# A helical minibinder against a DUF4426 domain-containing protein

The binder covered a surface of strands, short helices and loops that drew on both ends of its target, a DUF4426 domain-containing protein from Coralloluteibacterium. All structures and binding outcomes described here were computed, not measured.

Target sequence: MRTTALLLALGLLLPVAATAQQMTATGDYLLHYNALPSSQLPEEIAQRYGLIRSPQTVVLTVSVQKRGQPGAPQPVAADVEVTATDAQGRTQPLRMREVVAGNDVSYLGQARIGDGDGETLTFGIQARPRDGDPDAGQPPAPLRATYRQAFFR

Starting binder, 88 residues: MSEEELEEVPRLFREVMSLYEELLELKAVTPDDIMKFMQASQLLQAILAARESGDEEKARAFYRRFRSYALDVIRYFRRKLERARRRQ

Co-folded model of the target and the binder:
């Protein structure tokens, strides 16, 4: 099994099975996000990106696409910032790492989570696409999403 | 949603998760398997979100999709585990 194919499965999927909580459209941009317990990440990916597979951490993936006028949406690099807030209101920033696989780009971050079954995190996600016209004057507003997920063990 | 349906959702998802974790231990997970697992999780989260918002009609619609899909994934992962164990 190839590490590149596993990364594509984690975060760069077209929204073929999207729910209201996994994609946010803003203008021509599509902001995708997914999370899973780090123990459910294939070992090869965890080792490659220095992630510890454990029940106390989760991995969030974020990607940005831009709609094509004909054709499929295209991946877009972005400056991605994420915070995770637990049910007690405690907030942690995630260190987001850019991951490039062929023409695809995604952003990986890790957050701590409590030991309980069904523990939730609310992710605050901002992405600033880097495909903007440098001559356009004011930079575009960041893409934003708030995404709540419950994690089962 | 009935009490039976509410108990069925976590039961089916735990079965999907248990089978997926066995495939992980055997190093038999492919990208398609990850997508199946994540889709089941996404449908479960949609049920929970709809219920939290009080939208029972939406919750029931996602429940029907979840149940159908989770049962298919369980069947698929069981067959895959059987094949992976024969190669061990």
């Amino acid at each position: 099994m190839r590490t590149t194919a596993l990364l594509l499965a984690l975060g760069l999927l077209l929204p073929v099975a999207a729910t209201a909580q996994q994609m946010t459209a803003t203008g021509d941009y599509l902001l995708h996000y997914n999370a899973l317990p780090s123990s459910q990440l294939p070992e090869e990916i965890a080792q490659r990106y220095g992630l510890i597979r454990s029940p106390q951490t989760v991995v969030l993936t974020v990607s940005v696409q831009k709609r094509g006028q004909p054709g499929a949406p295209q991946p877009v690099a972005a400056d991605v910032e994420v915070t995770a807030t637990d049910a007690q209101g405690r907030t942690q920033p995630l260190r987001m790492r850019e991951v490039v696989a062929g023409n695809d780009v995604s952003y990986l971050g890790q957050a701590r989570i409590g030991d309980g079954d069904g523990e939730t995190l609310t992710f605050g996600i901002q992405a600033r696409p880097r495909d903007g016209d440098p001559d356009a004057g004011q930079p575009p507003a960041p893409l934003r999403a708030t995404y709540r997920q419950a994690f089962f063990r | 949603m009935s009490e039976e349906e509410l108990e069925e959702v976590p039961r089916l998802f735990r079965e999907v998760m248990s089978l997926y974790e066995e495939l992980l231990e055997l190093k038999a997970v492919t990208p398609d398997d990850i997508m199946k697992f994540m889709q089941a999780s996404q449908l479960l989260q949609a049920i929970l979100a709809a219920r939290e918002s009080g939208d029972e009609e939406k919750a029931r619609a996602f429940y029907r999709r979840f149940r159908s899909y989770a049962l298919d994934v369980i069947r698929y992962f069981r067959r895959k585990l059987e094949r992976a164990r024969r190669r061990q």

Each variant was built from and compared with the incumbent, the best design up to that point. Substitutions always refer to the binder.

## The charged rim

Glu52→Ala replaced a helix 2 residue that formed a salt bridge with target Arg148. Predicted affinity diminished relative to the starting design. No reliable pose emerged, suggesting that the charge pair helped locate the binder.

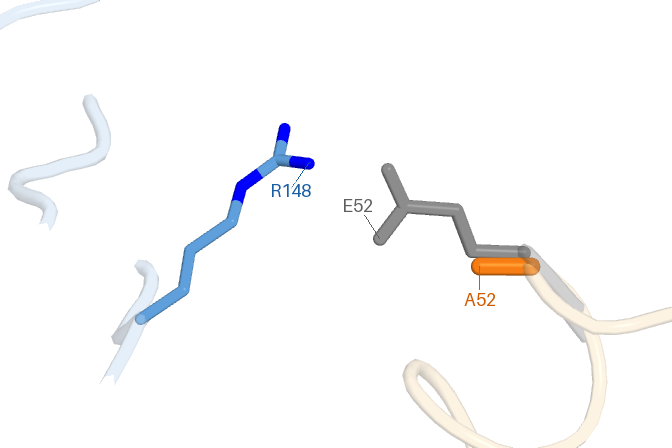
Glu52→Ala overlaid on the earlier pose near target Arg148, with the old side chain gray, the new one orange and target residues blue. Throughout, dashed lines are the polar contacts of just the one model drawn; the discussion ignores those that don't recur across predictions.

Lys27→Met altered a loop residue paired with target Glu43. This binder was expected to bind less avidly than the incumbent. Its placement was uncertain, plausibly because methionine matches lysine's reach but lacks its charge.

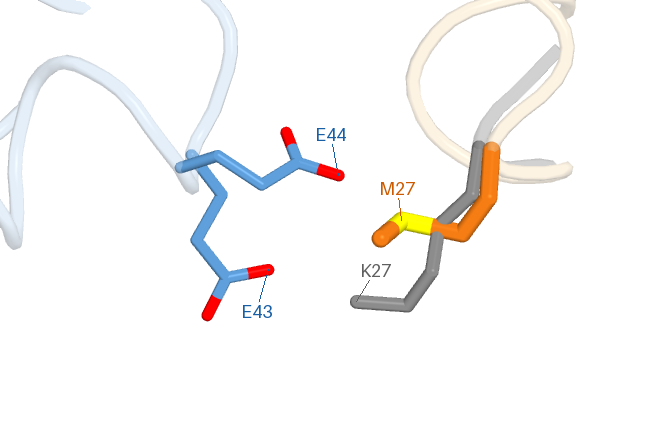
Lys27→Met overlaid on the earlier pose near target Glu43 and Glu44.

## The two helical faces

Tyr20→Phe and Ala46→Ser came together. In helix 1, Tyr20 had rested against target Gln40 and hydrogen-bonded to its backbone; in helix 2, Ala46 had met target Thr19. The computed verdict was essentially unchanged binding, and the incumbent stayed. In a different pose, Phe20 lay against target Pro42 and Ile45, while Ser46 grazed target Gln22. Nonpolar packing may have offset the lost hydrogen bond.

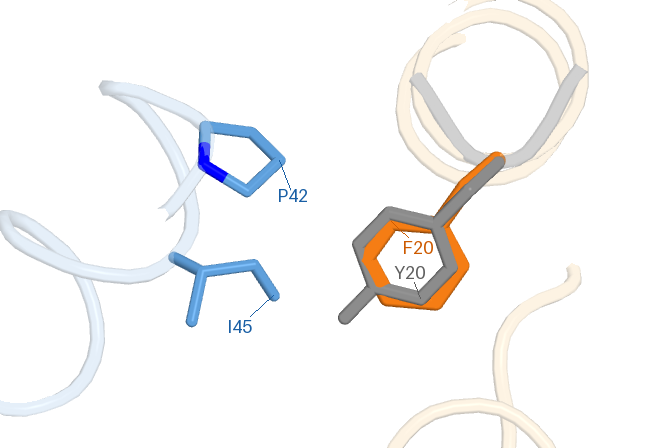
Tyr20→Phe near target Pro42 and Ile45, with the old binder overlaid on the new pose.

Gln39→Trp enlarged a helix 2 residue with no consistent target contact. According to the model, it probably lowered affinity. No dependable pose was found; the bulky ring may have crowded the interface.

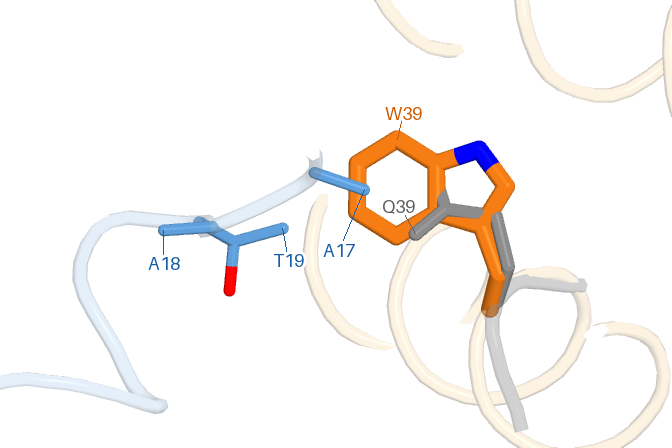
Gln39→Trp overlaid on the earlier pose near target Ala17, Ala18 and Thr19.

Phe37→Tyr added a hydroxyl to a helix 2 ring lying against target Gln40. Predicted affinity improved, and this variant became the incumbent. Tyr37 reached target Leu36 as well as Gln40, and binder Glu21 gained packing against Gln40. Tyrosine probably suited this partly polar patch by keeping the ring while adding a polar tip.

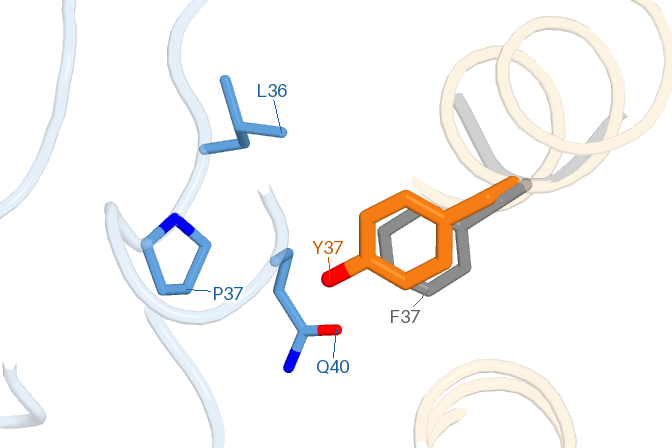
Phe37→Tyr beside target Leu36, Pro37 and Gln40.

Pro31→Asn and Ser53→Asp changed opposite ends of helix 2, where Pro31 had touched target Ala5 and Leu6 and Ser53 had no regular partner. The resulting binder was expected to bind more avidly, and both were carried forward. Asn31 brushed target Leu6 and Leu8, while Asp53 made no lasting contact. Binder Tyr37 gained a hydrogen bond to target Gln40, perhaps outweighing packing lost by binder Glu21, Ile34 and Tyr37 itself. Neither substitution could be credited alone.

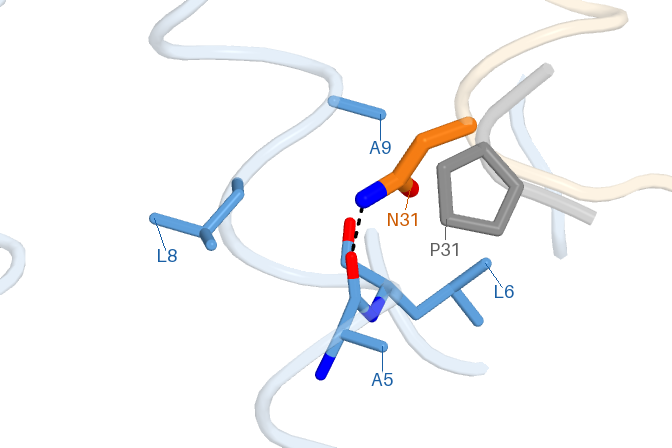
Pro31→Asn beside target Ala5, Leu6, Leu8 and Ala9.

## The target's C-terminal strand and its surroundings

Arg14→Lys in helix 1 was combined with Leu44→Arg in helix 2. Arg14 had formed a salt bridge with target Asp117, and Leu44 had packed against target Phe152. The modelled verdict was greatly reduced binding. No pose was convincing. Putting a charge into a hydrophobic contact seemed the likelier cause, although lysine's shorter reach could have contributed.

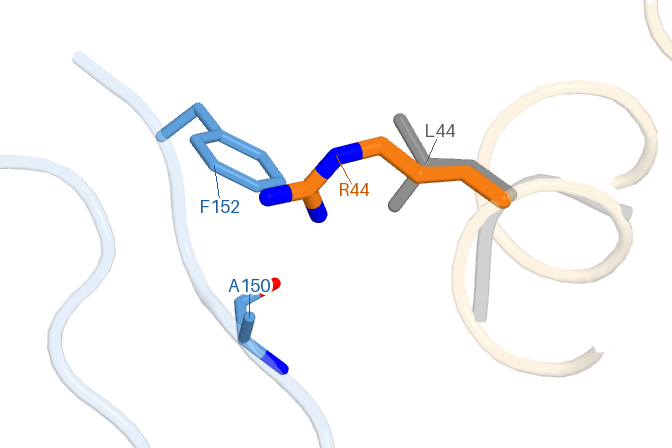
Leu44→Arg overlaid on the earlier pose near target Ala150 and Phe152.

Ser41→Asn and Gln42→Asp altered the middle of helix 2. Ser41 had just reached target Gln149, and Gln42 had lain against target Gln22 and Asn34. By the model's estimate, the pair probably boosted affinity, and it joined the incumbent. Asn41 lightly touched target Gln22, Ala35, Tyr147, Gln149 and Ala150; Asp42 packed against target Thr19 and Gln22 and hydrogen-bonded to Thr19. At target Gln40, binder Glu21 regained its packing and Tyr37 lost its hydrogen bond. The two compact polar residues may together have fitted this largely polar surface better.

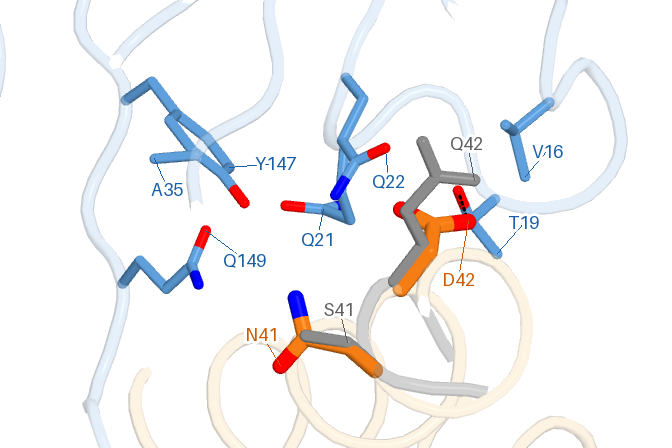
Ser41→Asn and Gln42→Asp among target Thr19, Gln22, Tyr147 and Gln149.

Gln45→Asn shortened a helix 2 residue that lay against target Gln149 and hydrogen-bonded to the backbone of target Ala150. Predicted affinity fell sharply. Asn45 kept both interactions, and binder Met35 and Asp42 gained contacts with target Ala9 and Asn34, respectively, but binder Leu48 left target Phe152. Holding the hydrogen bond with a shorter side chain may have displaced this hydrophobic contact.

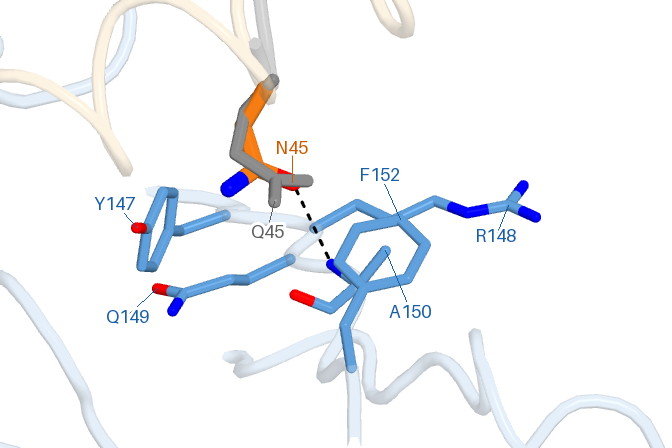
Gln45→Asn beside target Gln149, Ala150 and Phe152.

## The start of helix 2 and the interface margins

Asn31→Leu removed an amide that, in the current incumbent, touched target Leu7 and hydrogen-bonded to its backbone. This binder was expected to bind far less avidly. Leu31 met target Ala9 instead, and that packing apparently could not replace the hydrogen bond.

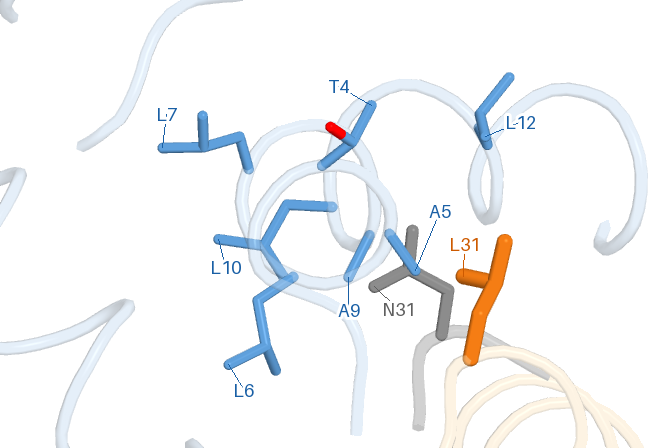
Asn31→Leu near target Leu7 and Ala9.

Asn31→Leu was next paired with Ile34→Leu, at a helix 2 position that had rested on target Pro42. The computed verdict was reduced binding. The pose shifted, with Leu31 against target Leu8 and Ala9 and Leu34 only skimming target Leu36, Gln40, Pro42 and Ile45. Binder Tyr37 and Asp42 gained hydrogen bonds to target Gln40 and Asn34, respectively, possibly softening the loss of the bond to Leu7.

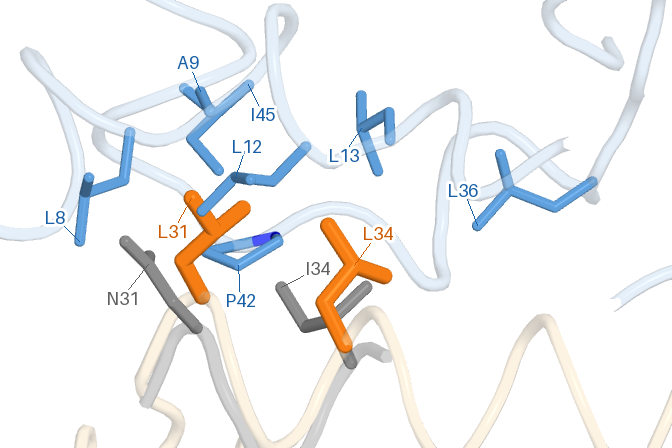
Asn31→Leu and Ile34→Leu near target Leu8, Ala9, Pro42 and Ile45.

Glu21→Phe in helix 1 accompanied Ala49→Asp in helix 2. Glu21 had packed against and hydrogen-bonded to target Gln40, whereas Ala49 had grazed target Gln21. In the model, the pair probably lowered affinity by a wide margin. The binder could not be placed with confidence, perhaps owing to the lost hydrogen bond, the new charge, or both.

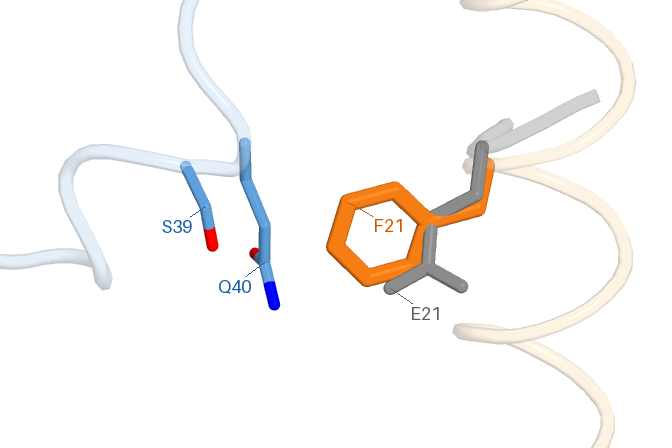
Glu21→Phe overlaid on the earlier pose near target Ser39 and Gln40.

Asn31→Tyr put a ring in place of the amide bonded to target Leu7. Predicted affinity diminished. Tyr31 lay against target Leu8 and Ala9, while binder Tyr37 gained a hydrogen bond to target Gln40 and Glu21 lost packing there. As with leucine, side-chain packing seemed a poor exchange for the backbone bond.

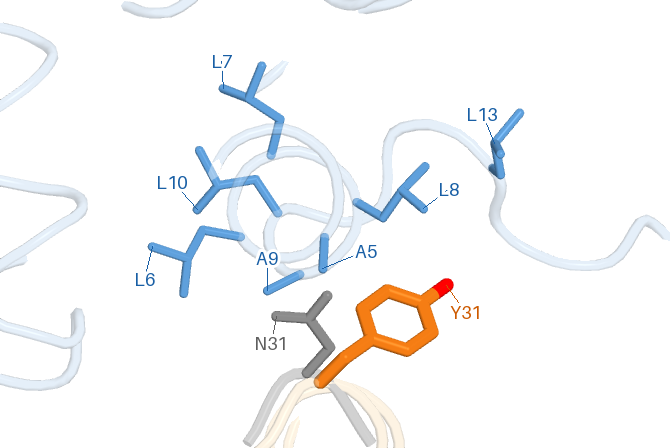
Asn31→Tyr near target Leu7, Leu8 and Ala9.

Asn31→Met and Glu52→Asn changed the partners of target Leu7 and Arg148, respectively. The variant was expected to bind much less avidly. Met31 met target Ala5, Leu6 and Ala9, and Asn52 found no stable partner. New contacts from binder Met17 and Tyr37 to target Gln40 apparently could not offset losing polar interactions at both ends of helix 2.

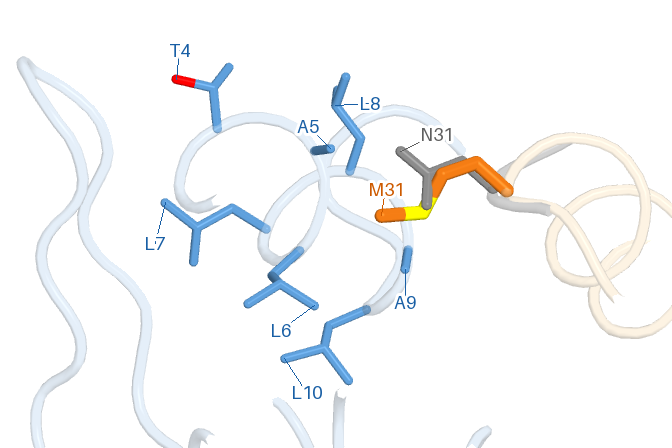
Asn31→Met near target Ala5, Leu6, Leu7 and Ala9.

Val16→Ala trimmed a helix 1 residue that had no sustained contact with the target. The modelled verdict was improved binding, making this the incumbent. Ala16 also stayed off the interface, while at target Gln40 binder Tyr37 recovered its hydrogen bond and Glu21 lost packing. That exchange had also occurred in poorer variants, so the contacts did not explain the gain; alanine's greater helix propensity may have helped.

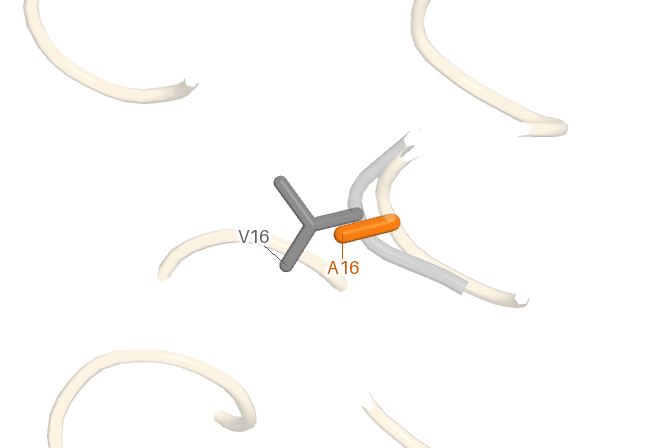
Val16→Ala, with no target residue close enough to be drawn.

Ala49→Val enlarged a helix 2 residue that now had no consistent partner. According to the model, it probably lowered affinity. Val49 made only slight contact with target Arg148, and its branched side chain may have suited the helix less well.

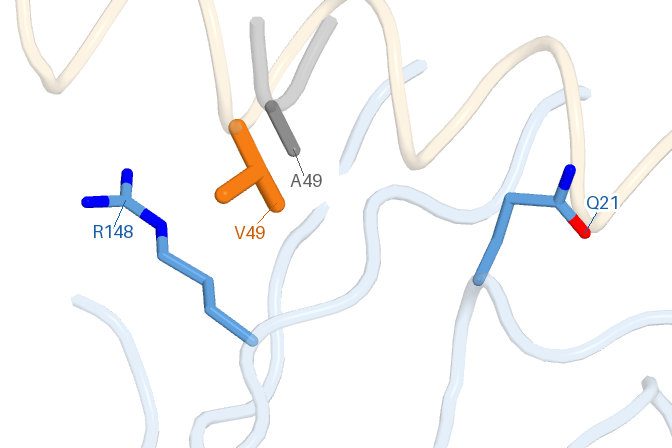
Ala49→Val near target Gln21 and Arg148.

Ile34→Leu and Gln45→Asn were combined, changing the residue against target Pro42 and the one engaging target Gln149 and Ala150. Predicted affinity diminished relative to the incumbent. Both new residues kept those contacts, but binder Leu48 again lost target Phe152, consistent with asparagine being too short at position 45.

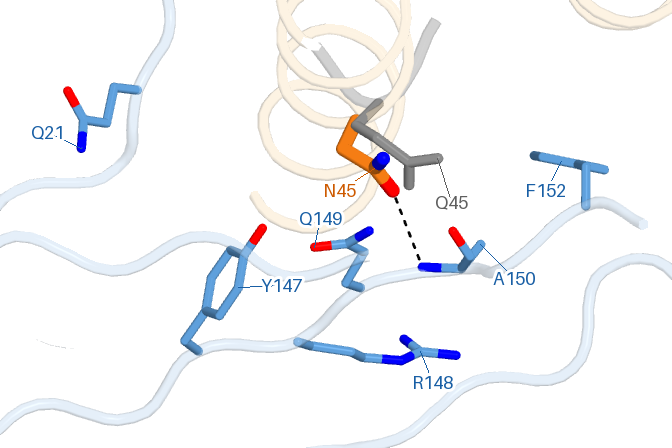
Gln45→Asn beside target Gln149, Ala150 and Phe152, in the variant that also carried Ile34→Leu.

## What the target asked of a binder

The best design carried Val16→Ala, Pro31→Asn, Phe37→Tyr, Ser41→Asn, Gln42→Asp and Ser53→Asp. It was predicted to bind far better than the starting design, with a confidently modelled interface.

Final binder: MSEEELEEVPRLFREAMSLYEELLELKAVTNDDIMKYMQANDLLQAILAAREDGDEEKARAFYRRFRSYALDVIRYFRRKLERARRRQ

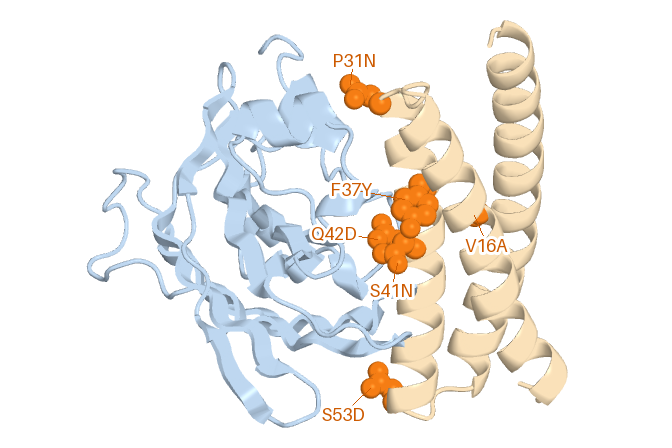
The final complex, with the target pale blue, the binder pale orange and the substituted side chains as orange spheres.

The predictions favored a hydrophobic cluster of binder Phe13, Met17, Leu44 and Leu48 around target Phe152, with glutamine at position 45 reaching the backbone of target Ala150. Target Gln40 was held by hydrogen bonds from binder Tyr20, Glu21 and Tyr37, although a variant with Phe20 was tolerated in another pose. Nonpolar binder Leu24 and Ile34 covered target Pro42, and Met38 met target Asn34. Complementary charges completed the interface: binder Arg14, Lys27 and Glu52 paired with target Asp117, Glu43 and Arg148, respectively.

Compact polar residues were favored as a pair at binder positions 41 and 42, with Asp42 ultimately hydrogen-bonding to target Gln22, and alanine was preferred at 16 and 49. Asparagine at 31 outperformed the larger, less polar alternatives, though it was not among the final design's steady contacts. The predictions argued against neutralizing positions 27 or 52, shortening Gln45 and placing tryptophan at 39. Less certainly, because these were tested only in pairs, they disfavored a charge at 44 and an aromatic ring at 21.